MAHPVMERMRDLAADTIGFMNDIHSFEREKRRGDGHNLIAVLRRERGCSWREATDEAYRMTVGCLDEYLGLQERVPEMCDELGLGEAERERVRMGVEAIQHWINGNYEWALTTGRYAAAKEGAVATAELAGRGSVDDLLSV and MFEEIYKRYPKLKKEFTRKYPELGPEIVQDALDSAFIVALRALLRGEELTDEELIEMIEKRLKR are the two chains, and both are needed to follow the residue numbers below. The first is the target, a terpene synthase family protein from Streptomyces, possibly only one domain of it. The second is the starting binder, a 64-residue minibinder.

Co-folded model of the target and the binder:
Amino acid sequence: MAHPVMERMRDLAADTIGFMNDIHSFEREKRRGDGHNLIAVLRRERGCSWREATDEAYRMTVGCLDEYLGLQERVPEMCDELGLGEAERERVRMGVEAIQHWINGNYEWALTTGRYAAAKEGAVATAELAGRGSVDDLLSV
Amino acid sequence: MFEEIYKRYPKLKKEFTRKYPELGPEIVQDALDSAFIVALRALLRGEELTDEELIEMIEKRLKR
């Protein structure tokens, strides 16, 4: 069973990663006519300029990170409310660390294309686990 | 655009691992990861943390 705070942190991390990938790759994807990029979707859906769509993509990403960081600070309170023992708290801390590493490692990997194939496979596996919606999946090895 | 912030990550990880060998790599990495998420948020707001600010943030996390 997934705890709502951990589930939300995972979803925010996934959104942050996806939004930043789209921001990072926008010039290349615009040239290729890729309509799936967040900025292209925002421009089309809102009838706004490319600049306005880009600014909104940045605001959406900042919003995700603001909420993520706020929830991360509340993890100790969550553990207290659940009455978790030290072993359980350690597993929760490991889950938070995995999410943090996923966020940062995805961008380091993107810069070094192809050099971190094992890390890329690990990030995909972490995303699949996060997408299952189970606390047991986040907390198990 | 994210290249500038993440270029600093391997250098700082190596520097802090050498400076605090007693803490071990997991503790150092946790401090770096937390600090870099905050730095990423700042960058997206159009602000960039100086090297001194980033280092100070990492050190404060290691002080616990």

Every structure and every binding outcome described here is a model's computed estimate, plausible perhaps, but not a laboratory measurement.

The site is mostly helical. Its greasy surface includes the target's Ile23, Tyr58, Leu65, Leu69, Ile103, Tyr107 and Leu111. Among these sit acidic residues (Asp66, Glu73, Glu97, Glu108) and polar ones (His24, Gln72, Gln100, Asn104). The starting binder meets this surface chiefly with its first two helices. On helix 1, Tyr6 lies against Asn104 and Tyr107. On helix 2, Leu40 and Leu44 cover greasy residues, while Arg41 and Arg45 pair with Asp66.

Each variant below was compared with the best design up to that point, called the reference. The starting design was the first reference.

### F36K with R41K

Both replacements put lysine on helix 2 of the binder. Phe36 had only grazed the target's Asn104. Arg41 did more, lying along Leu65 and Leu69 and forming a salt bridge with Asp66.

Binding after F36K and R41K is predicted to be weaker, so the reference stayed as it was. The model gave no reliable placement for either lysine. Lysine keeps arginine's positive charge, so charge alone does not explain the loss, and the pair cannot be separated.

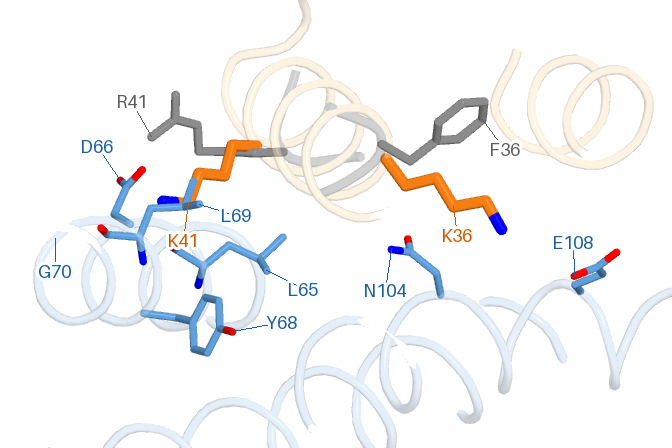
F36K and R41K, laid onto the earlier design's pose, with the old side chains in gray, the new ones in orange and target residues including Leu65, Asp66, Leu69 and Asn104 in blue. In every panel, a dashed line is a polar contact in that particular model; some don't hold up in repeat predictions, and the text doesn't count them.

### R41E with L44F

Here Arg41, the partner of Asp66, became glutamate. Leu44, also on helix 2, became phenylalanine; the leucine had rested against the target's Tyr58 and Thr61.

Given R41E and L44F, the model would expect diminished binding, and the reference was kept. Neither new side chain was placed with confidence. Glutamate near Asp66 would set two negative charges against each other, which may have contributed, but the test says nothing about phenylalanine on its own.

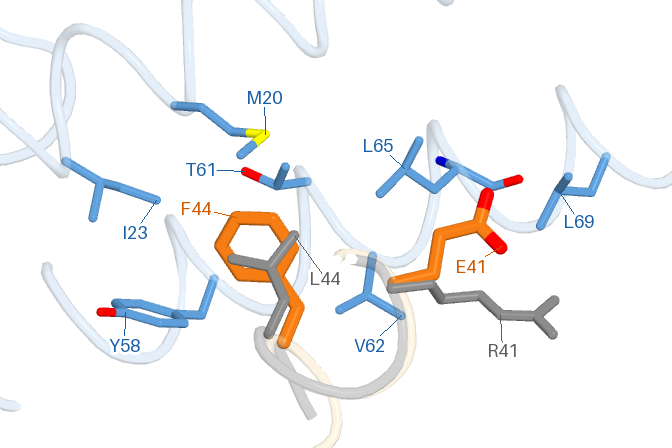
R41E and L44F, laid onto the earlier design's pose, near target residues including Tyr58, Thr61, Val62, Leu65 and Leu69.

### L44Y

This variant changed Leu44 alone, to tyrosine. As before, the leucine it replaced touched Tyr58 and Thr61.

All told, the L44Y variant is predicted to bind the target much more strongly, and it became the reference. Tyr44 still met Tyr58 and Thr61, and added Met20, Ile23 and a hydrogen bond to His24. Elsewhere, the binder's Asp30 gained a hydrogen bond to Gln100, while Phe2 lost its contact with Met20. The likely reason is that tyrosine offers both a larger greasy surface and a polar hydroxyl.

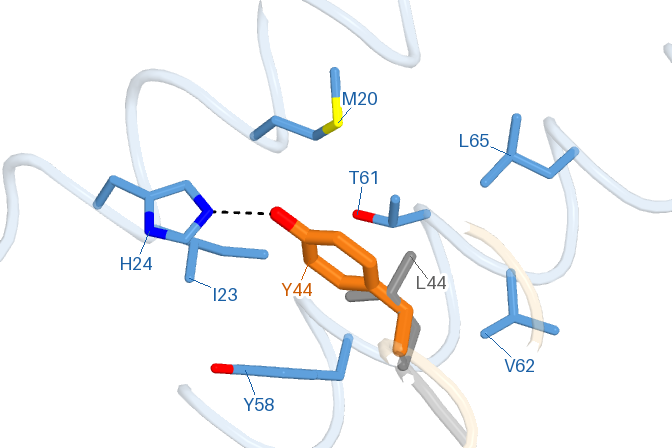
L44Y near target residues Met20, Ile23, His24, Tyr58 and Thr61.

### L40Y

Leu40, one turn of helix before Tyr44, sat among the target's Met20, Leu65 and Tyr107. It too was replaced by tyrosine.

The L40Y variant of the binder is predicted to lose affinity, so Leu40 stayed in the reference. Tyr40 kept Met20 and Tyr107, reached Ile103 and Asn104, and hydrogen-bonded to Asn104. It gave up Leu65, and Asp30 lost its hydrogen bond to Gln100, though Asp33 gained one to Asn104. The contact list does not clearly account for the loss; the bulkier side chain may simply suit this spot less well.

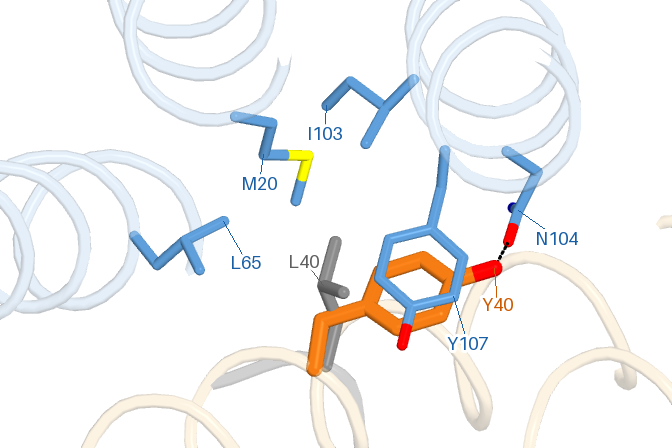
L40Y near target residues Met20, Leu65, Ile103, Asn104 and Tyr107.

### Q29R

Gln29, on helix 2, only brushed the target's Glu97 and His101. Arginine brought a positive charge to this acidic edge.

The Q29R variant's predicted affinity is close to that of the reference, which was left unchanged. Arg29 did form a salt bridge with Glu97, and the binder's Arg64 gained one with Glu73. Against that, Asp33 lost a hydrogen bond to His101. The new charge pair may have been offset by such losses, or may be worth little here.

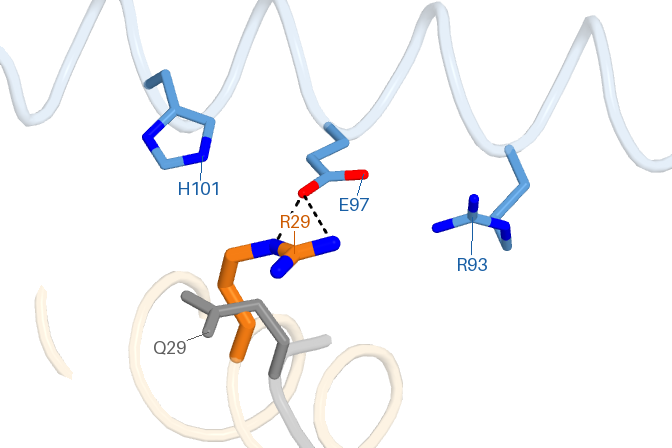
Q29R near target residues Arg93, Glu97 and His101.

### Y6L

Tyr6, on helix 1, lay against the target's Tyr107. Leucine is greasy too, but smaller and without an aromatic ring.

Binding strength for the Y6L variant seems far lower than for the reference, by the model's estimate, and tyrosine was retained. Leu6 had no dependable placement, so its contacts cannot be read. The loss of the ring is a reasonable suspect.

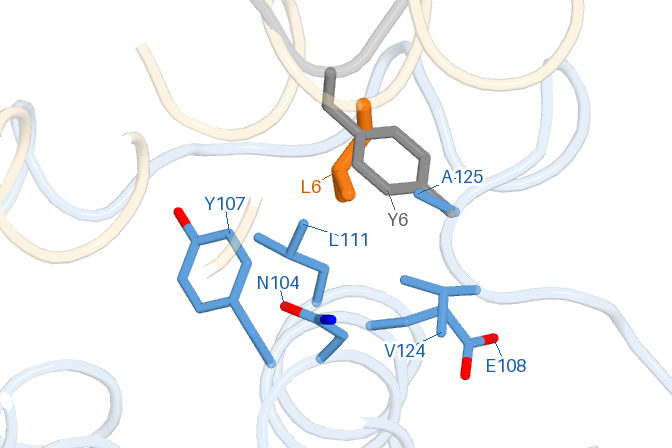
Y6L near target residues Asn104, Tyr107, Glu108 and Leu111.

### L40D

This variant returned to Leu40, which still touched Met20, Leu65 and Tyr107, and made it aspartate, a small and negatively charged residue.

Binding after L40D is predicted to be far weaker, so the reference again kept its leucine. The model could not settle on a trustworthy position for Asp40. Putting a charge among largely greasy neighbors probably carries a heavy cost.

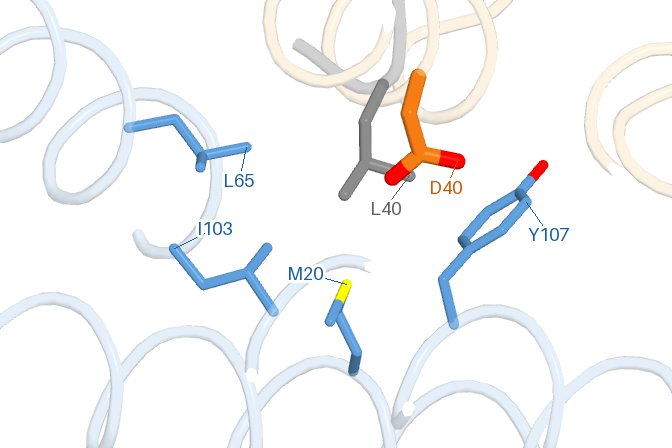
L40D, laid onto the earlier design's pose, near target residues Met20, Leu65, Ile103 and Tyr107.

### S34T

Ser34, on helix 2, hydrogen-bonded to the target's Gln72 and Gln100. Threonine keeps the hydroxyl and adds a methyl group.

Given S34T, the model would expect much improved binding, and Thr34 entered the reference. Both hydrogen bonds were preserved while the binder's overall pose shifted. The listed contacts do not explain so large a gain; the extra methyl may help to hold a better arrangement, but that is only an inference.

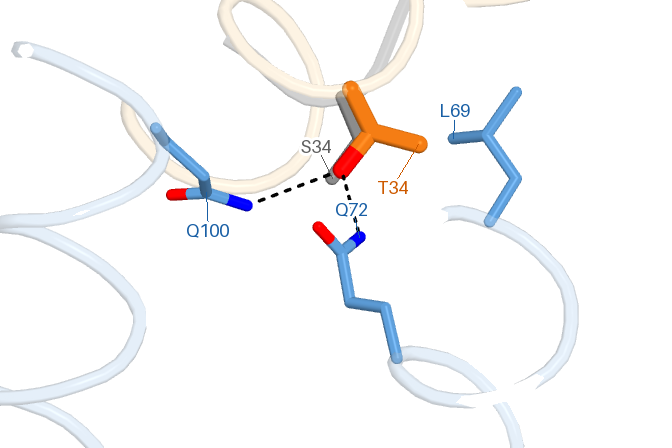
S34T near target residues Leu69, Gln72 and Gln100.

### Y9R with E47Y

Tyr9, on helix 1, and Glu47, in the loop after helix 2, had no steady contact with the target. They became arginine and tyrosine, respectively.

All told, the variant with Y9R and E47Y is predicted to bind more strongly, and both replacements were carried forward. Arg9 formed a salt bridge with Glu108, and Tyr47 settled against Val135 and Leu138. The pose shifted as well: Glu3 and Tyr6 gained contacts with Leu111, Tyr6 also met Glu108, Ile37 lost Tyr68, and Leu40 lost Met20 and Leu65. Both new side chains found matching partners, one by charge and one by greasy contact, but their shares of the gain are unknown.

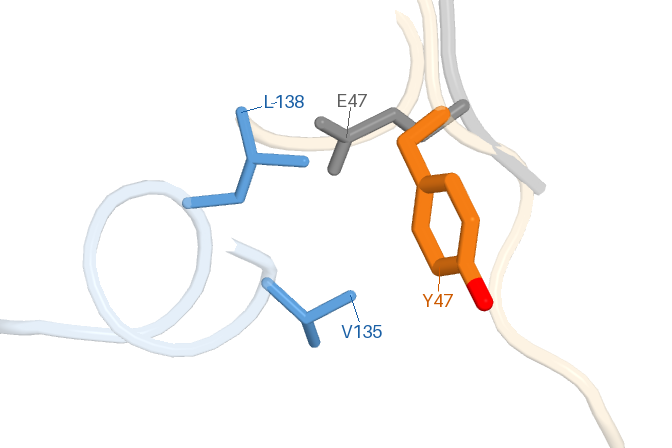
E47Y near target residues Val135 and Leu138, with the old binder laid onto the new pose.

### Y6F

Tyr6 now touched Asn104, Tyr107, Glu108 and Leu111, and its side chain hydrogen-bonded to both the side chain and the backbone of Asn104. Phenylalanine keeps the ring and drops the hydroxyl.

The Y6F variant of the binder is predicted to keep its affinity, and the reference stayed with tyrosine. Phe6 still met Asn104, Tyr107 and Glu108 but lost the hydrogen bonds and Leu111, while Ile37 regained Tyr68. This suggests that the aromatic ring matters more here than the hydroxyl.

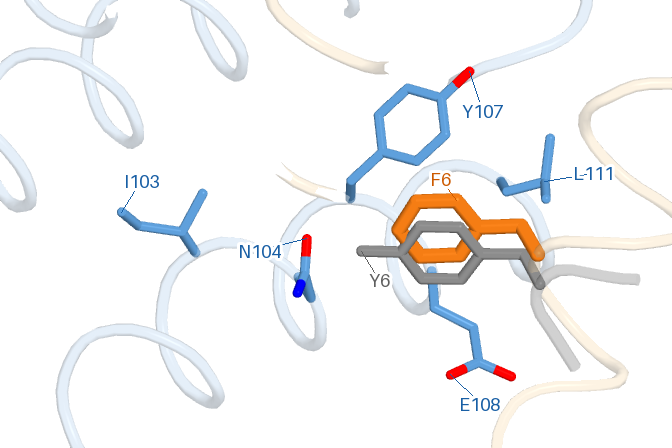
Y6F near target residues Ile103, Asn104, Tyr107, Glu108 and Leu111.

### E3N with T34L

Glu3, on helix 1, touched Leu111 and Tyr116. Thr34 held its hydrogen bonds to Gln72 and Gln100. They were replaced by asparagine and leucine.

The affinity of the variant with E3N and T34L is estimated to be far lower than that of the reference, which did not change. Asn3 kept only Leu111. Leu34 turned to Val141 and made no hydrogen bonds. The pose shifted, and contacts from Glu26, Asp30 and Leu43 disappeared, though Leu40 regained Met20. Leucine cannot replace threonine's hydroxyl, a likely part of the problem, but E3N may have contributed.

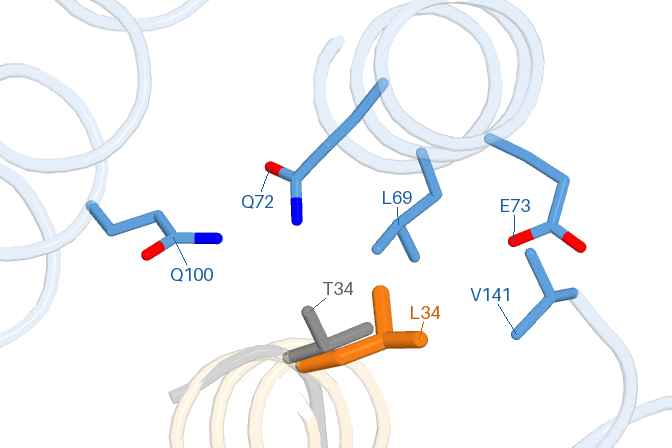
T34L near target residues Leu69, Gln72, Glu73, Gln100 and Val141.

### R61E

Arg61, on helix 3, formed a salt bridge with the target's Glu73. Glutamate reversed its charge.

Binding strength for the R61E variant seems far lower than for the reference, again as a prediction, so arginine remained. Glu61 had no steady contact with the target. Arg64 moved against Glu73, and Arg41 lost a hydrogen bond to the backbone of Leu138. An attraction had probably been exchanged for repulsion between like charges.

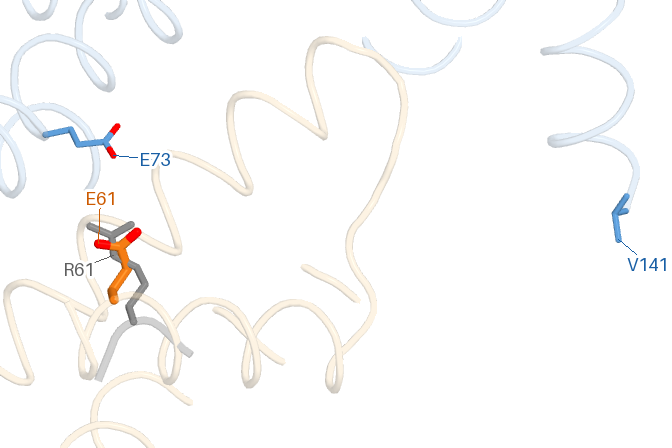
R61E near target residues Glu73 and Val141.

### K7Y

Lys7, on helix 1, rested against the target's Leu111. Tyrosine took its place.

Binding after K7Y is predicted to be the same, and the reference was unchanged. Tyr7 made only glancing contact with Glu108 and Thr112, while Ile37 gained Tyr68. The position may contribute little either way.

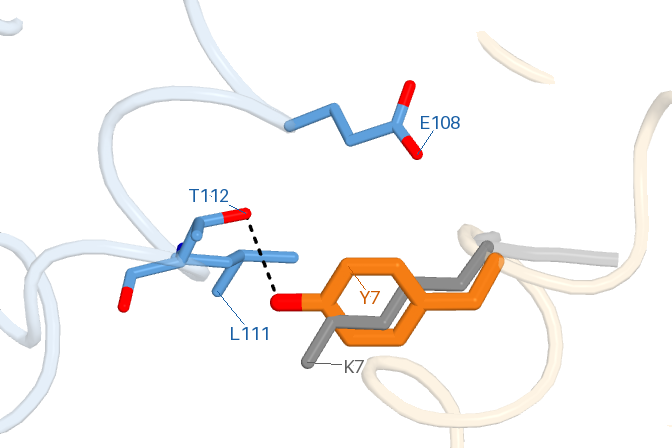
K7Y near target residues Glu108, Leu111 and Thr112.

### R45K

Arg45, on helix 2, touched Val62 and Leu138 and formed a salt bridge with Asp66. Lysine preserved the positive charge.

Given R45K, the model would expect unaltered binding, and Arg45 was kept. Lys45 held Val62 and Leu138 but not the salt bridge, and Tyr6 lost its hydrogen bond to the backbone of Asn104. The retained greasy contacts may be enough at this position.

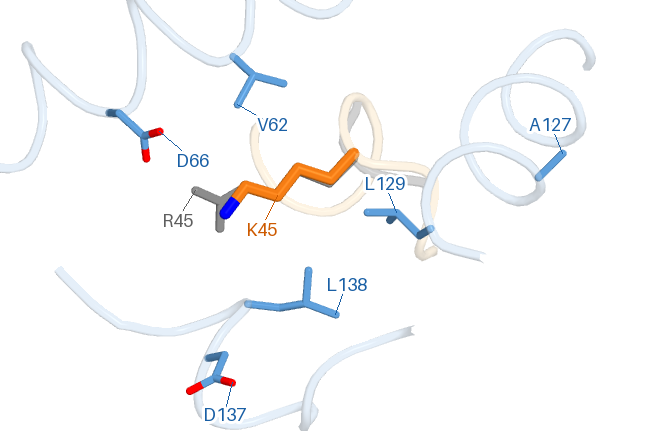
R45K near target residues Val62, Asp66 and Leu138.

### A42S with L43S

Ala42 just grazed the target's Leu138, while its helix 2 neighbor Leu43 lay against Tyr107. Both became serine, which is small and polar.

All told, the variant with A42S and L43S is predicted to bind the target far more weakly, and neither serine was adopted. No credible placement emerged for either one. Losing leucine's greasy bulk beside Tyr107 is a plausible cause, though the two replacements were not tested apart.

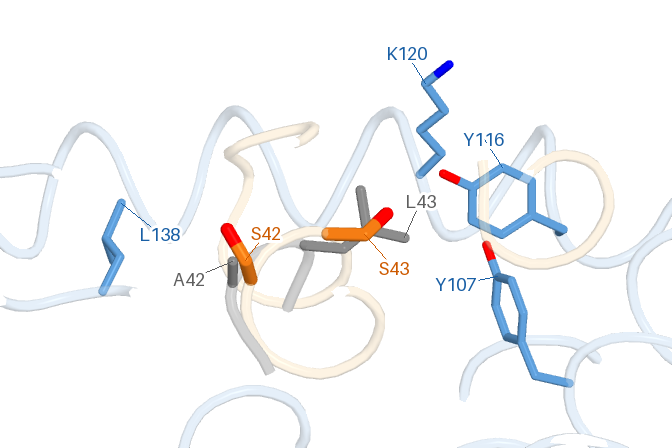
A42S and L43S, laid onto the earlier design's pose, near target residues Tyr107, Tyr116, Lys120 and Leu138.

### K7L with V38A

Lys7 again started from its contact with Leu111. Val38, on helix 2, touched Leu69 and Leu139. The replacements were leucine and the smaller alanine.

The variant with K7L and V38A is predicted to keep its affinity, and the reference stood. Leu7 met Glu108 and Leu111, whereas Ala38 only skimmed Leu69 and Val141. Arg9, Thr34 and Ile37 each gained a contact, and Arg41 lost its hydrogen bond to the backbone of Leu138. Small gains and losses may have balanced.

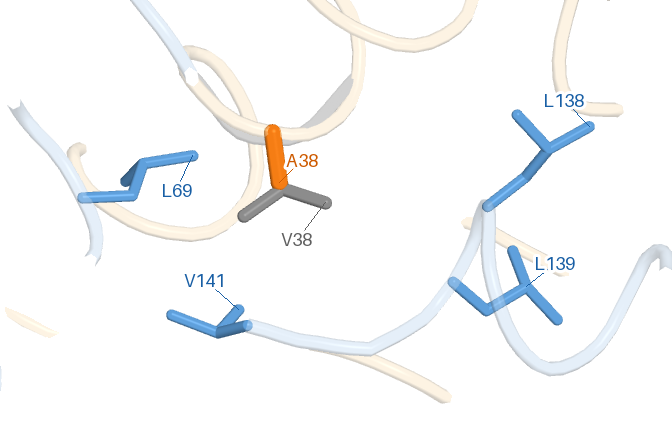
V38A near target residues Leu69, Leu138, Leu139 and Val141.

### D33N

Asp33, on helix 2, touched Gln100, and its backbone hydrogen-bonded to Asn104. Asparagine is similar in size but uncharged.

The D33N variant's affinity is estimated to be close to that of the reference, which kept aspartate. Asn33 preserved both contacts and added a hydrogen bond to Gln100, and Ile37 gained Tyr68. The negative charge appears to matter little here.

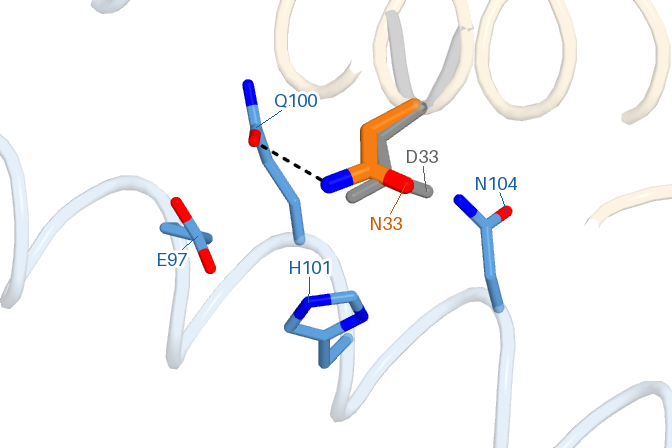
D33N near target residues Glu97, Gln100, His101 and Asn104.

### K7M

Lys7, still in contact with Leu111, was this time replaced by methionine, which is flexible and uncharged.

Binding strength for the K7M variant seems level with the reference in the model's estimate, so lysine stayed. Met7 touched Glu108, Leu111 and Thr112, while Arg9 gained Asn104 and Ile37 gained Tyr68. The added contacts brought no predicted benefit, perhaps because this position has little influence.

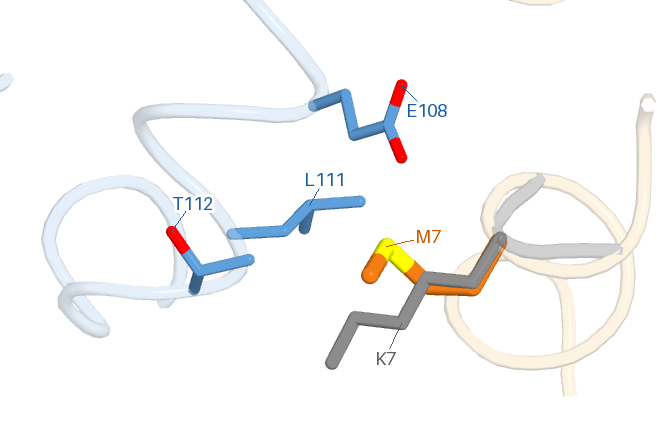
K7M near target residues Glu108, Leu111 and Thr112.

### The resulting design

The overall best was the variant with Y9R and E47Y, which also carried L44Y and S34T. It is predicted to bind far more strongly than the starting design.

Final design: MFEEIYKRRPKLKKEFTRKYPELGPEIVQDALDTAFIVALRALYRGYELTDEELIEMIEKRLKR

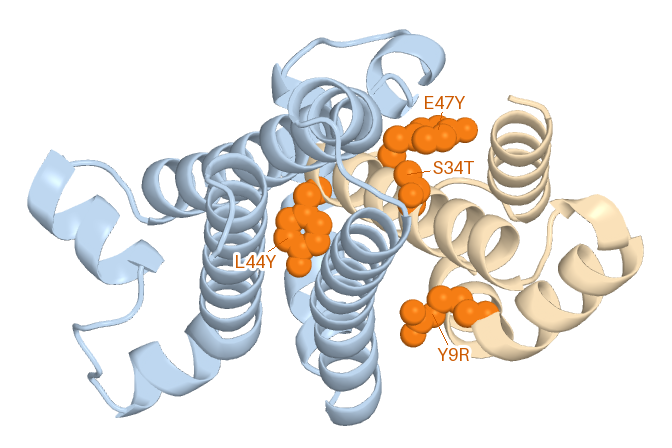
The whole final complex, with the target in pale blue, the binder in pale orange and the side chains that differ from the start as orange spheres.

### What this target wants from a binder

The predictions favor a greasy helix 2 with carefully placed polar groups. Position 44 suits tyrosine, which can join Met20, Ile23, Tyr58 and Thr61 while hydrogen-bonding to His24. Position 40 favors leucine: both tyrosine and aspartate were predicted to be worse, aspartate severely so. Leucine at 43 also looks valuable beside Tyr107, though its only test included A42S.

Position 34 favors threonine over serine near Gln72 and Gln100. Leucine there looks unwise, with the caution that it was tried alongside E3N. On helix 1, position 6 needs an aromatic ring against Tyr107; tyrosine and phenylalanine were predicted to be equivalent, and leucine much worse.

Positive charge belongs opposite the target's acidic residues, most clearly at position 61, facing Glu73. Arginine at 41 seems worth keeping near Asp66, although both of its replacements were tested with a second change. Arginine at 9, facing Glu108, and tyrosine at 47, against Val135 and Leu138, are favored as a pair.

Positions 7, 29, 33 and 45 tolerated the replacements tried, and V38A was neutral together with K7L. An extra contact there did not promise stronger predicted binding. The main things to avoid are a negative charge at 40 or 61, and the loss of the aromatic ring at 6.